The binder covers a mostly β-stranded surface of large ribosomal subunit protein bL21 from Nitrospiria, where hydrophobic side chains lie among polar residues and short loops. The binder is a nanobody, and both chains are numbered sequentially, without an antibody scheme.

Target: MYAIIENGGHQHKVSPGDTIKVQKIEAENGKEVSLDRVILVADGEHISVGDPFIKNALVKAEMLGNEKAEKALIFKKKPRKGHKKLRGHRQNYTALKITDIVIGG

Starting nanobody: EVQLVESGGGLVQAGESLRLSCAASGSIGPFIAAGWYRQPPGKQREGVAAITHMGLTFYAESVKGRFAISKANAKNTVYLQMNSLRPEDTAVYYCKVAYYSIPYWGQGTQVTVSS

Predicted starting complex, target first:
């Protein structure tokens, strides 16, 4: 069983047990987060496409923590690359562990 | 106004193939996802195949390996290639295309598969 969710203009394919990275969320580690912008759910026998989101579907996730971009350590080894800096922001990501895909109908 | 026009249905023998088309009439942006649904006689409408904007495809187990969904973005068209048709595939087939603002449905095209 898996779902396609929309977050911050991006689509994510998720199943229970997956870990995804999303835009930073202010929440405590271990706290449950619900993602309600579910575009599609597929469970082998049934496929549902939303209008544009499925009204009674949620993707539940556990907050694992906020992380900086993986390339932060790599950039320290090559800091002079043409003044390659993130213009105007530091990209922080929240890691979520997908725990369940819930369909209320 | 956007309208979805379905075509390609008809009466065929078991084992034969049909290709359904769902064309959008009008200028529309990229869809979020599109799908084909079918409603067998006396039963509820069920999802058969779906494709996302990213091009990921999904199939009901009953049609996996026999049906193929695809899209032609330049033509605003979604296709369903149906191979190795069986009598239980008999249904009205509906196209659904979801955009950020509202979803659109086609009017349905009948597919009848005789033994």
């Amino acid at each position: 069983m898996y779902a396609i969710i929309e977050n911050g203009g991006h689509q994510h394919k998720v199943s229970p047990g997956d870990t995804i990275k999303v835009q930073k969320i202010e929440a405590e580690n271990g706290k449950e987060v619900s993602l309600d912008r579910v575009i599609l759910v597929a469970d082998g026998e049934h496929i549902s496409v939303g209008d544009p989101f499925i009204k009674n579907a949620l993707v539940k996730a556990e907050m694992l923590g906020n992380e900086k971009a993986e390339k932060a350590l790599i950039f320290k080894k090559k800091p002079r690359k043409g003044h390659k800096k993130l213009r105007g922001h530091r990209q922080n990501y929240t890691a979520l562990k997908i725990t369940d895909i819930v369909i209320g109908g | 106004e956007v309208q979805l026009v379905e075509s390609g249905g008809g009466l065929v023998q078991a084992g034969e193939s049909l290709r359904l088309s769902c064309a959008a009439s009008g200028s529309i942006g990229p869809f979020i996802a599109a799908g084909w649904y079918r409603q067998p006689p006396g039963k509820q409408r069920e999802g058969v195949a779906a494709i996302t904007h990213m091009g990921l495809t999904f199939y009901a187990e009953s049609v996996k390996g026999r049906f193929a969904i695809s899209k032609a973005n330049a033509k605003n068209t979604v296709y369903l290639q149906m191979n190795s048709l069986r009598p239980e595939d008999t249904a009205v087939y509906y196209c659904k295309v979801a955009y950020y603002s509202i979803p659109y449905w086609g009017q349905g095209t009948q597919v009848t598969v005789s033994s």

All structures and effects on binding are computed from a model's assessment of the interface, not measured. Each variant makes replacements in the parent, meaning the best nanobody so far.

## Variant 1

Problem: Does p.Phe58Tyr/p.Tyr59Leu/p.Pro103Gln sacrifice binding strength?

Solution: Yes, predicted strength falls, and the starting design remains the parent. Neither has a reliably modelled position on the target, so contacts cannot explain these CDR2 and CDR3 replacements.

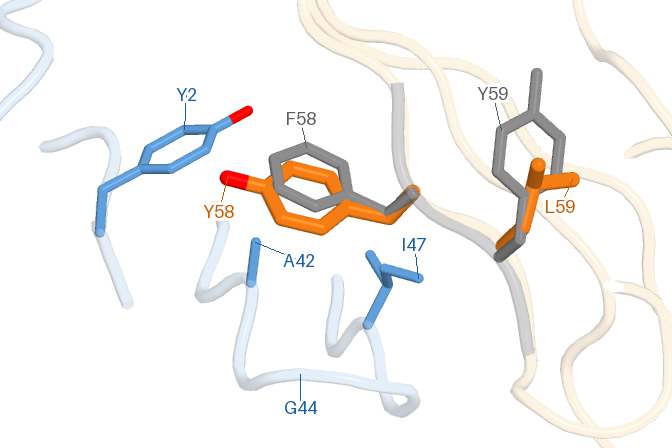
Replacements p.Phe58Tyr/p.Tyr59Leu near target Tyr2, Ala42 and Ile47, with the old binder overlaid on the new pose (old side chains gray, new orange, target blue). Each close-up shows one of several predicted models, with close polar atoms joined by dashes; the text follows the consensus of the predictions, so the two can differ.

## Variant 2

Problem: State how p.Ala50Pro/p.Phe58Gly/p.Tyr100Glu alters the interaction.

Solution: The predicted interaction is diminished. Again there are no trustworthy contacts to compare, although proline and glycine often unsettle strands and might do so in CDR2.

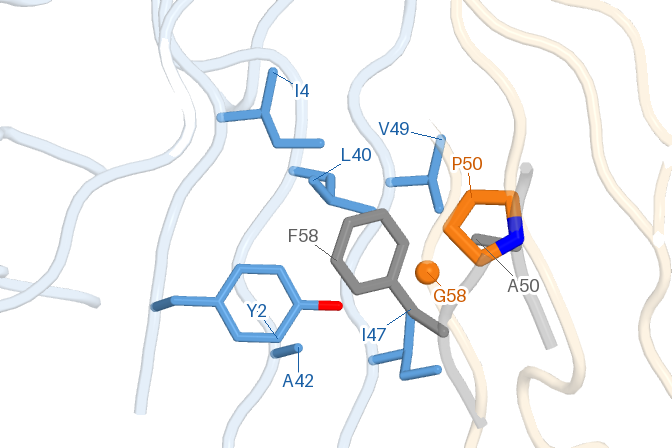
Replacements p.Ala50Pro/p.Phe58Gly near target Tyr2, Ile4, Leu40 and Val49.

## Variant 3

Problem: What happens to binding with p.Thr52Ser/p.Phe58Leu?

Solution: Predicted binding increases greatly, and this becomes the parent. A defined interface now appears. In CDR2, Ser52 touches target Ile4 and hydrogen-bonds to Gln11, while Leu58 nestles among target Tyr2, Ile4, Lys13, Leu40, Val41 and Ala42. Leucine may fit this largely hydrophobic patch better than a rigid ring, but the credit cannot be divided between the replacements.

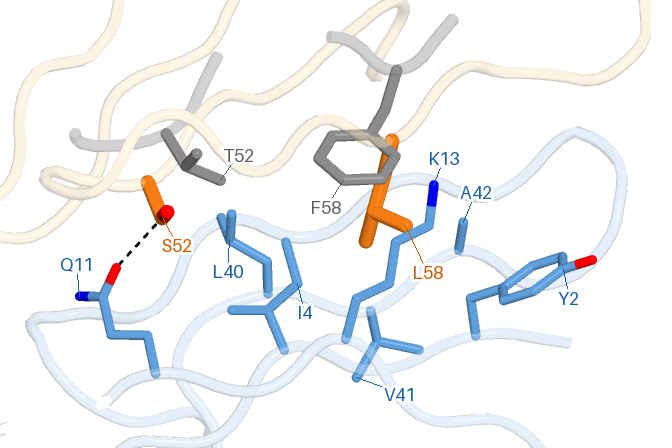
Replacements p.Thr52Ser/p.Phe58Leu near target Tyr2, Ile4, Gln11 and Leu40.

## Variant 4

Problem: Does p.Leu56Trp/p.Lys96Ser/p.Tyr100Asn weaken the interaction?

Solution: Yes, the prediction is much weaker. The parent's Leu56 lies against target Ile4, Gln11 and His12. In CDR3, Lys96 forms a salt bridge with target Asp51, and Tyr100 hydrogen-bonds to target Glu6. The variant has no dependable placement, perhaps partly because serine cannot supply that bridge.

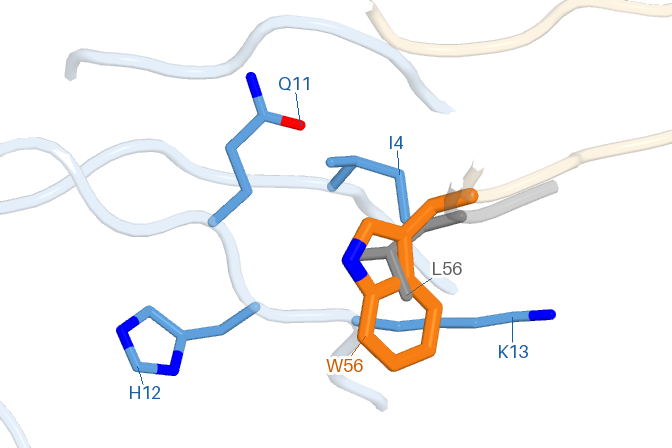
Replacement p.Leu56Trp near target Ile4, Gln11, His12 and Lys13.

## Variant 5

Problem: Is p.Ile32Leu/p.Lys96Arg worse at binding than the parent?

Solution: Yes, it is predicted to be worse. Arg96 preserves lysine's contacts with target Val49 and Asp51, while Leu32 in CDR1 keeps target Pro52 but loses Ile39. Binder Ala33 leaves target Leu40, and binder Tyr37 and Met54 lose hydrogen bonds, suggesting that even conservative changes can shift the fit.

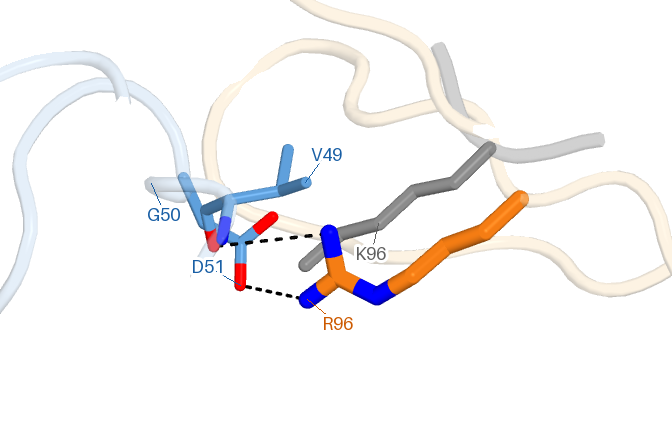
Replacement p.Lys96Arg near target Val49, Gly50 and Asp51.

## Variant 6

Problem: Is p.His53Phe/p.Leu58Arg/p.Lys96Tyr an improvement or a regression in binding?

Solution: A large predicted regression, leaving the binding mode uncertain. The parent's His53 only grazes target Gln11, so likelier causes are the charge that Arg58 brings to a hydrophobic patch and the removal of Lys96's salt bridge.

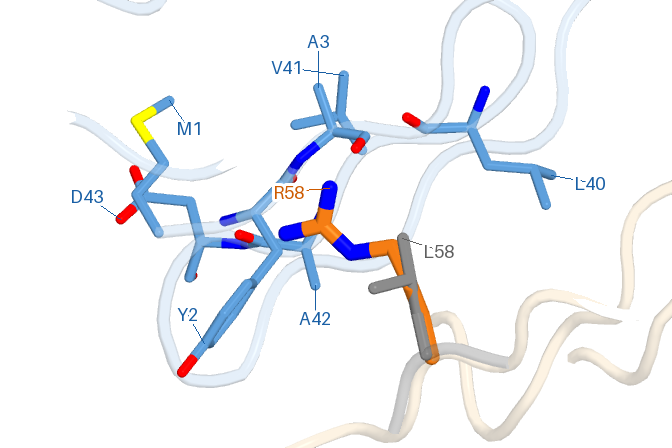
Replacement p.Leu58Arg, overlaid on the parent's pose, near target Tyr2, Leu40 and Ala42.

## Variant 7

Problem: Does p.Leu56Trp/p.Tyr100Val sacrifice binding strength?

Solution: Yes, modelled strength is sacrificed. Trp56 keeps target Ile4 but trades Gln11 and His12 for Lys13. Val100, lacking a hydroxyl, loses the hydrogen bond to target Glu6 and merely brushes Pro52. Binder Glu61 also stops resting on target Gly44. Either replacement could be responsible.

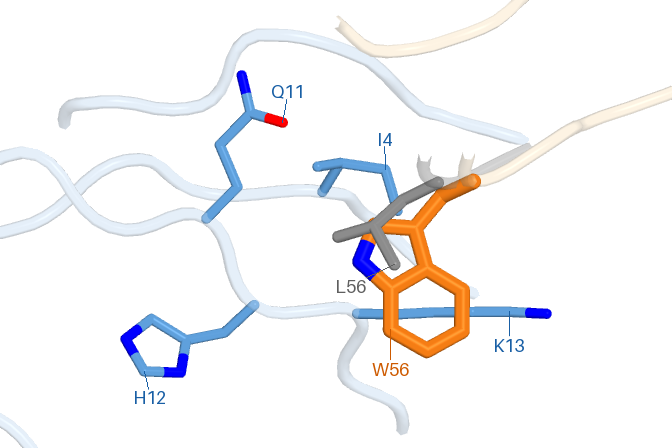
Replacement p.Leu56Trp beside target Ile4, Gln11, His12 and Lys13.

## Variant 8

Problem: State how p.Ala50Ile/p.Lys96Leu/p.Pro103Trp alters the interaction.

Solution: The computed interaction is greatly diminished, and no clear arrangement emerges. In the parent, Ala50 touches target Leu40 and Pro103 touches target Asp51. Larger residues may crowd both sites, while Leu96 offers no charge to pair with the aspartate.

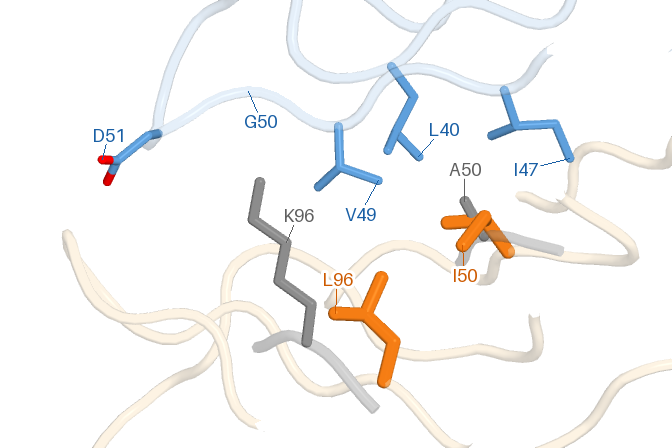
Replacements p.Ala50Ile/p.Lys96Leu near target Leu40, Val49 and Asp51.

## Variant 9

Problem: What happens to binding with p.Ala34Trp/p.Gly35Arg/p.Met54Lys?

Solution: Predicted binding decreases sharply, without a credible docked position. The parent's Met54 contacts target Gln11, while Ala34 and Gly35 in CDR1 scarcely reach target Val49. Light contact need not mean spare room: bulky replacements may disturb the interface or the nanobody's own fold.

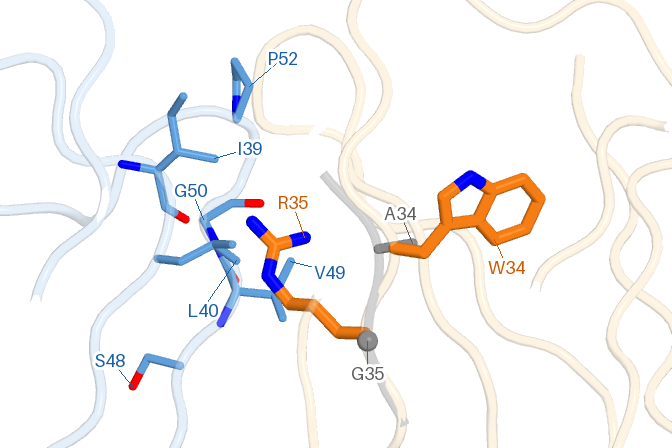
Replacements p.Ala34Trp/p.Gly35Arg, overlaid on the parent's pose, near target Ile39, Leu40 and Val49.

## Variant 10

Problem: Does p.Leu58Glu/p.Tyr100Arg weaken the interaction?

Solution: Yes, it is predicted to weaken severely, and the placement becomes unreliable. In the parent's arrangement, Glu58 would put a charge into leucine's hydrophobic patch, probably at a cost. Tyr100's hydrogen bond to target Glu6 is removed too.

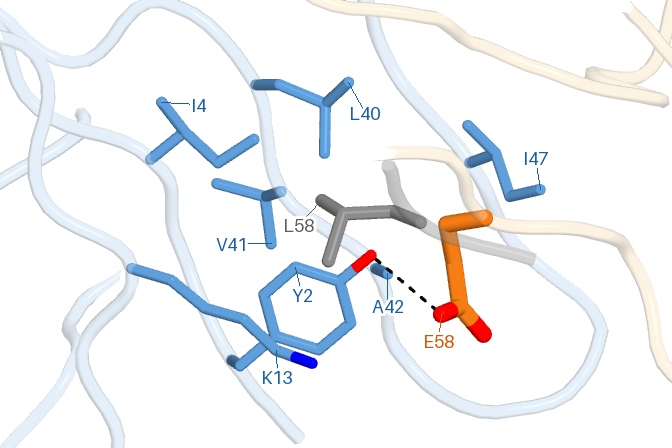
Replacement p.Leu58Glu near target Tyr2, Ile4, Lys13 and Leu40.

## Variant 11

Problem: Is p.Gly35Leu/p.Leu56Ile worse at binding than the parent?

Solution: Yes, far worse in the prediction, with no convincing complex. Leu35 adds bulk where glycine just reaches target Val49. Ile56 branches closer to the backbone than leucine, which might spoil packing against target Ile4, Gln11 and His12.

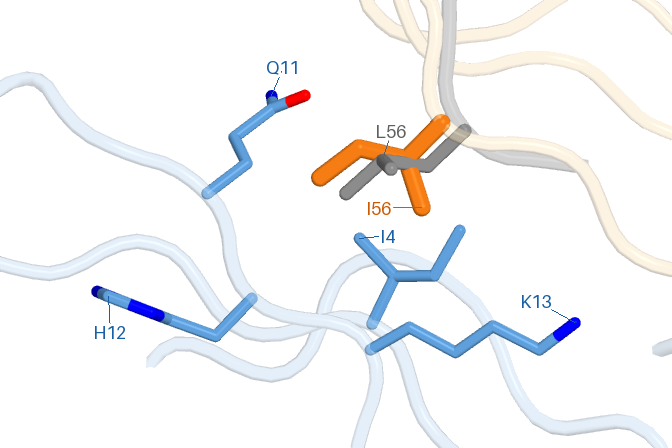
Replacement p.Leu56Ile near target Ile4, Gln11, His12 and Lys13.

## Variant 12

Problem: Is p.Met54Glu/p.Ile102Ala/p.Pro103Ala an improvement or a regression in binding?

Solution: A predicted improvement, and this becomes the parent. Glu54 retains methionine's contacts with target Gln11, adds a hydrogen bond to that residue's backbone and reaches target His10. Ala103 still touches target Asp51, and position 102 makes no consistent contact either way. The backbones of binder Ile32 and His53 now bond to target Gln11, and Ala98 meets target Pro52. This richer polar network plausibly helps, although no replacement is tested alone.

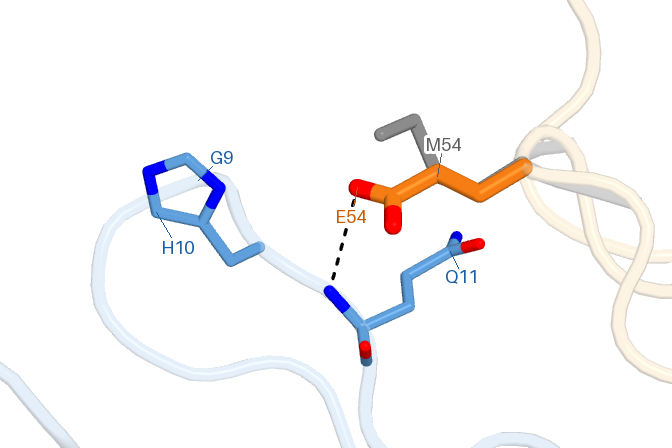
Replacement p.Met54Glu near target Gly9, His10 and Gln11.

## Variant 13

Problem: Does p.Ile32Thr/p.Ala33Val sacrifice binding strength?

Solution: Yes, expected strength drops. Val33 adds target Val49 and Pro52 to alanine's contacts with target Ile39 and Leu40. Thr32 gains target Ile39 but loses its backbone bond to target Gln11, and binder Ser52 leaves target Ile4. The added packing apparently fails to compensate.

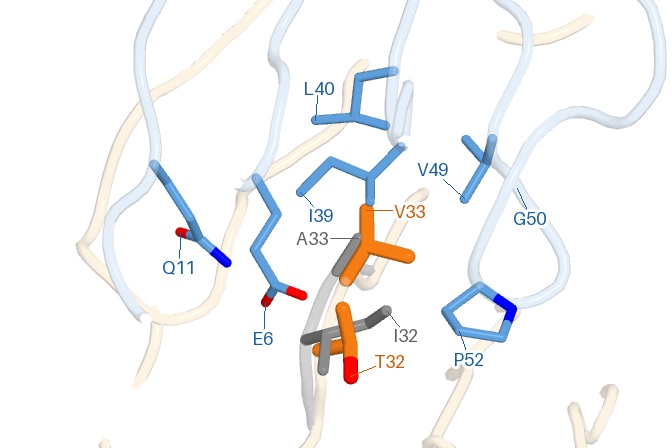
Replacements p.Ile32Thr/p.Ala33Val near target Gln11, Ile39, Leu40 and Pro52.

## Variant 14

Problem: State how p.Ile32Phe/p.His53Ser alters the interaction.

Solution: The modelled interaction is diminished. Phe32 extends beyond target Pro52 to Glu6, Ile39 and Phe53. However, both replaced positions lose their backbone bonds to target Gln11, though Ser53 forms another hydrogen bond to it. Binder Ser52, Glu54 and Tyr100 lose packing, suggesting that the ring displaces neighbouring contacts.

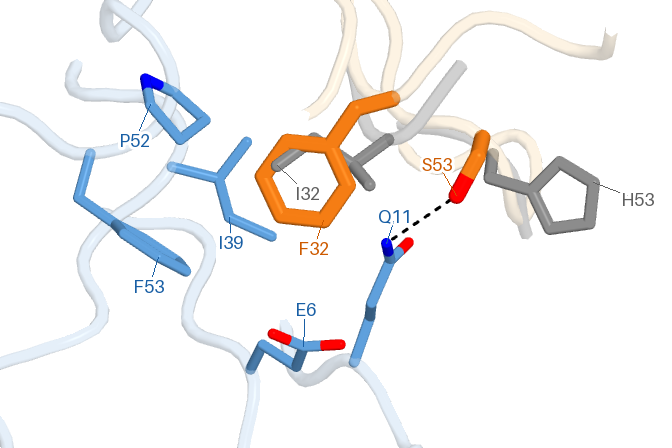
Replacements p.Ile32Phe/p.His53Ser near target Glu6, Gln11, Ile39 and Phe53.

## Variant 15

Problem: What happens to binding with p.Ile32Phe/p.Leu56Phe?

Solution: Predicted binding decreases. Phe56 keeps leucine's partners, and Phe32 again spreads onto target Glu6, Ile39 and Phe53, now retaining its backbone bond to target Gln11. Yet binder Tyr100 loses its hold on target Glu6, and Ser52 leaves target Ile4. Phe32 may compete with Tyr100 for space.

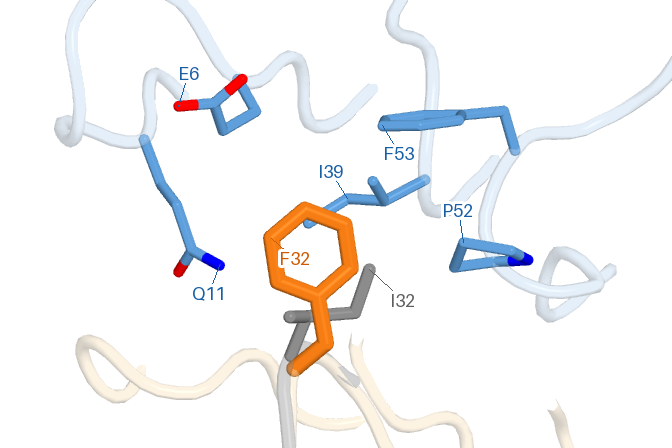
Replacement p.Ile32Phe near target Glu6, Ile39, Pro52 and Phe53.

## Variant 16

Problem: Does p.Ser52Gly/p.Glu54Leu/p.Thr57Ala weaken the interaction?

Solution: Yes, the computed interaction is far weaker. Gly52 and Leu54 lose the hydrogen bonds to target Gln11, and binder positions 52 and 56 lose contact with target Ile4. Leu54 still packs against target His10 and Gln11, and Ala57 keeps its backbone bond to target Lys13, so the broken polar network is a likely contributor.

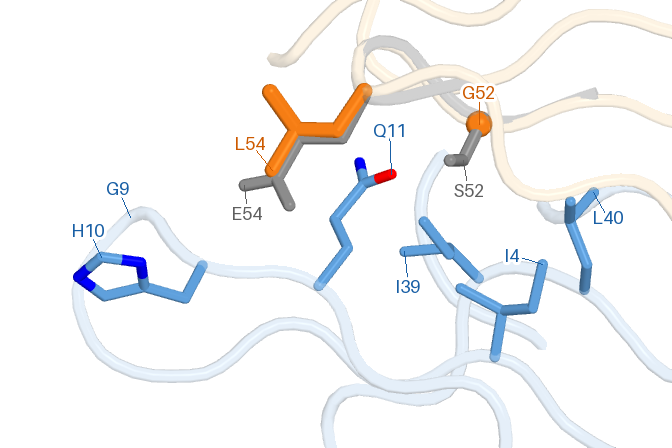
Replacements p.Ser52Gly/p.Glu54Leu near target Ile4, His10 and Gln11.

## Variant 17

Problem: Is p.Ile32Leu/p.Ser52Tyr/p.Leu56Phe worse at binding than the parent?

Solution: Yes, it is predicted to be much worse. Tyr52 keeps serine's contacts and, like Leu32, gains target Ile39. But Phe56 loses target Gln11 and His12, and the binder backbone at 32 and 53 no longer bonds to target Gln11. The added bulk may push the loops away from this glutamine.

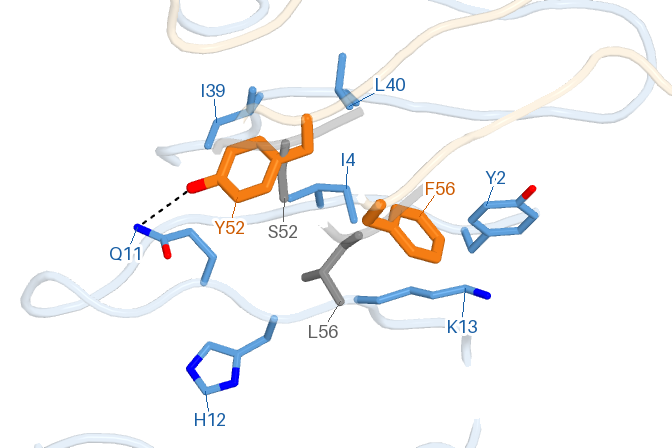
Replacements p.Ser52Tyr/p.Leu56Phe near target Ile4, Gln11, His12 and Ile39.

## The resulting design

Variant 12 is the best overall, carrying p.Thr52Ser/p.Met54Glu/p.Phe58Leu/p.Ile102Ala/p.Pro103Ala relative to the start. Its predicted binding is far better, with moderate confidence in the interface.

Final nanobody: EVQLVESGGGLVQAGESLRLSCAASGSIGPFIAAGWYRQPPGKQREGVAAISHEGLTLYAESVKGRFAISKANAKNTVYLQMNSLRPEDTAVYYCKVAYYSAAYWGQGTQVTVSS

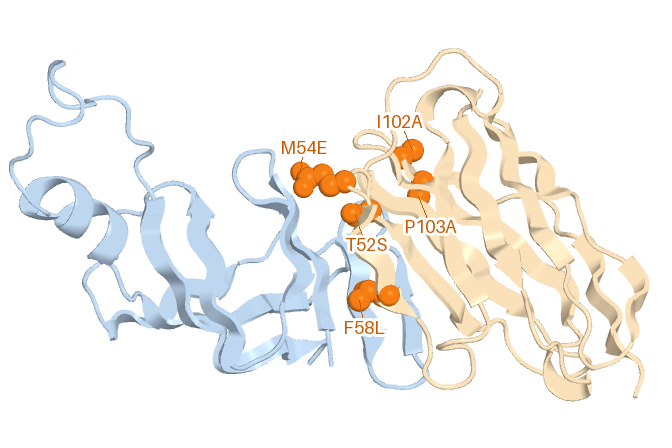
The final complex, with the target pale blue, the binder pale orange and side chains differing from the start as orange spheres.

The predictions favor aliphatic side chains on the target's strands: Leu58 in the patch around target Tyr2, Ile4 and Leu40, with Leu56 alongside. They also favor hydrogen bonds around target Gln11, supplied by a small Ser52, a polar Glu54 and the backbones of Ile32 and His53. In CDR3, positive Lys96 pairs with target Asp51 and Tyr100 bonds to target Glu6. From the framework, Tyr37 holds target Val49, while Glu61 and Ser62 engage the loop at target Gly44 and Glu45.

The predictions disfavor charge at binder position 58, loss of charge at 96, rings at 32 or 56, and added bulk at 33 to 35, 50 or 52. Because every variant combines replacements, these preferences remain inferences. Together they favor preserving the polar network over adding packing that disturbs it.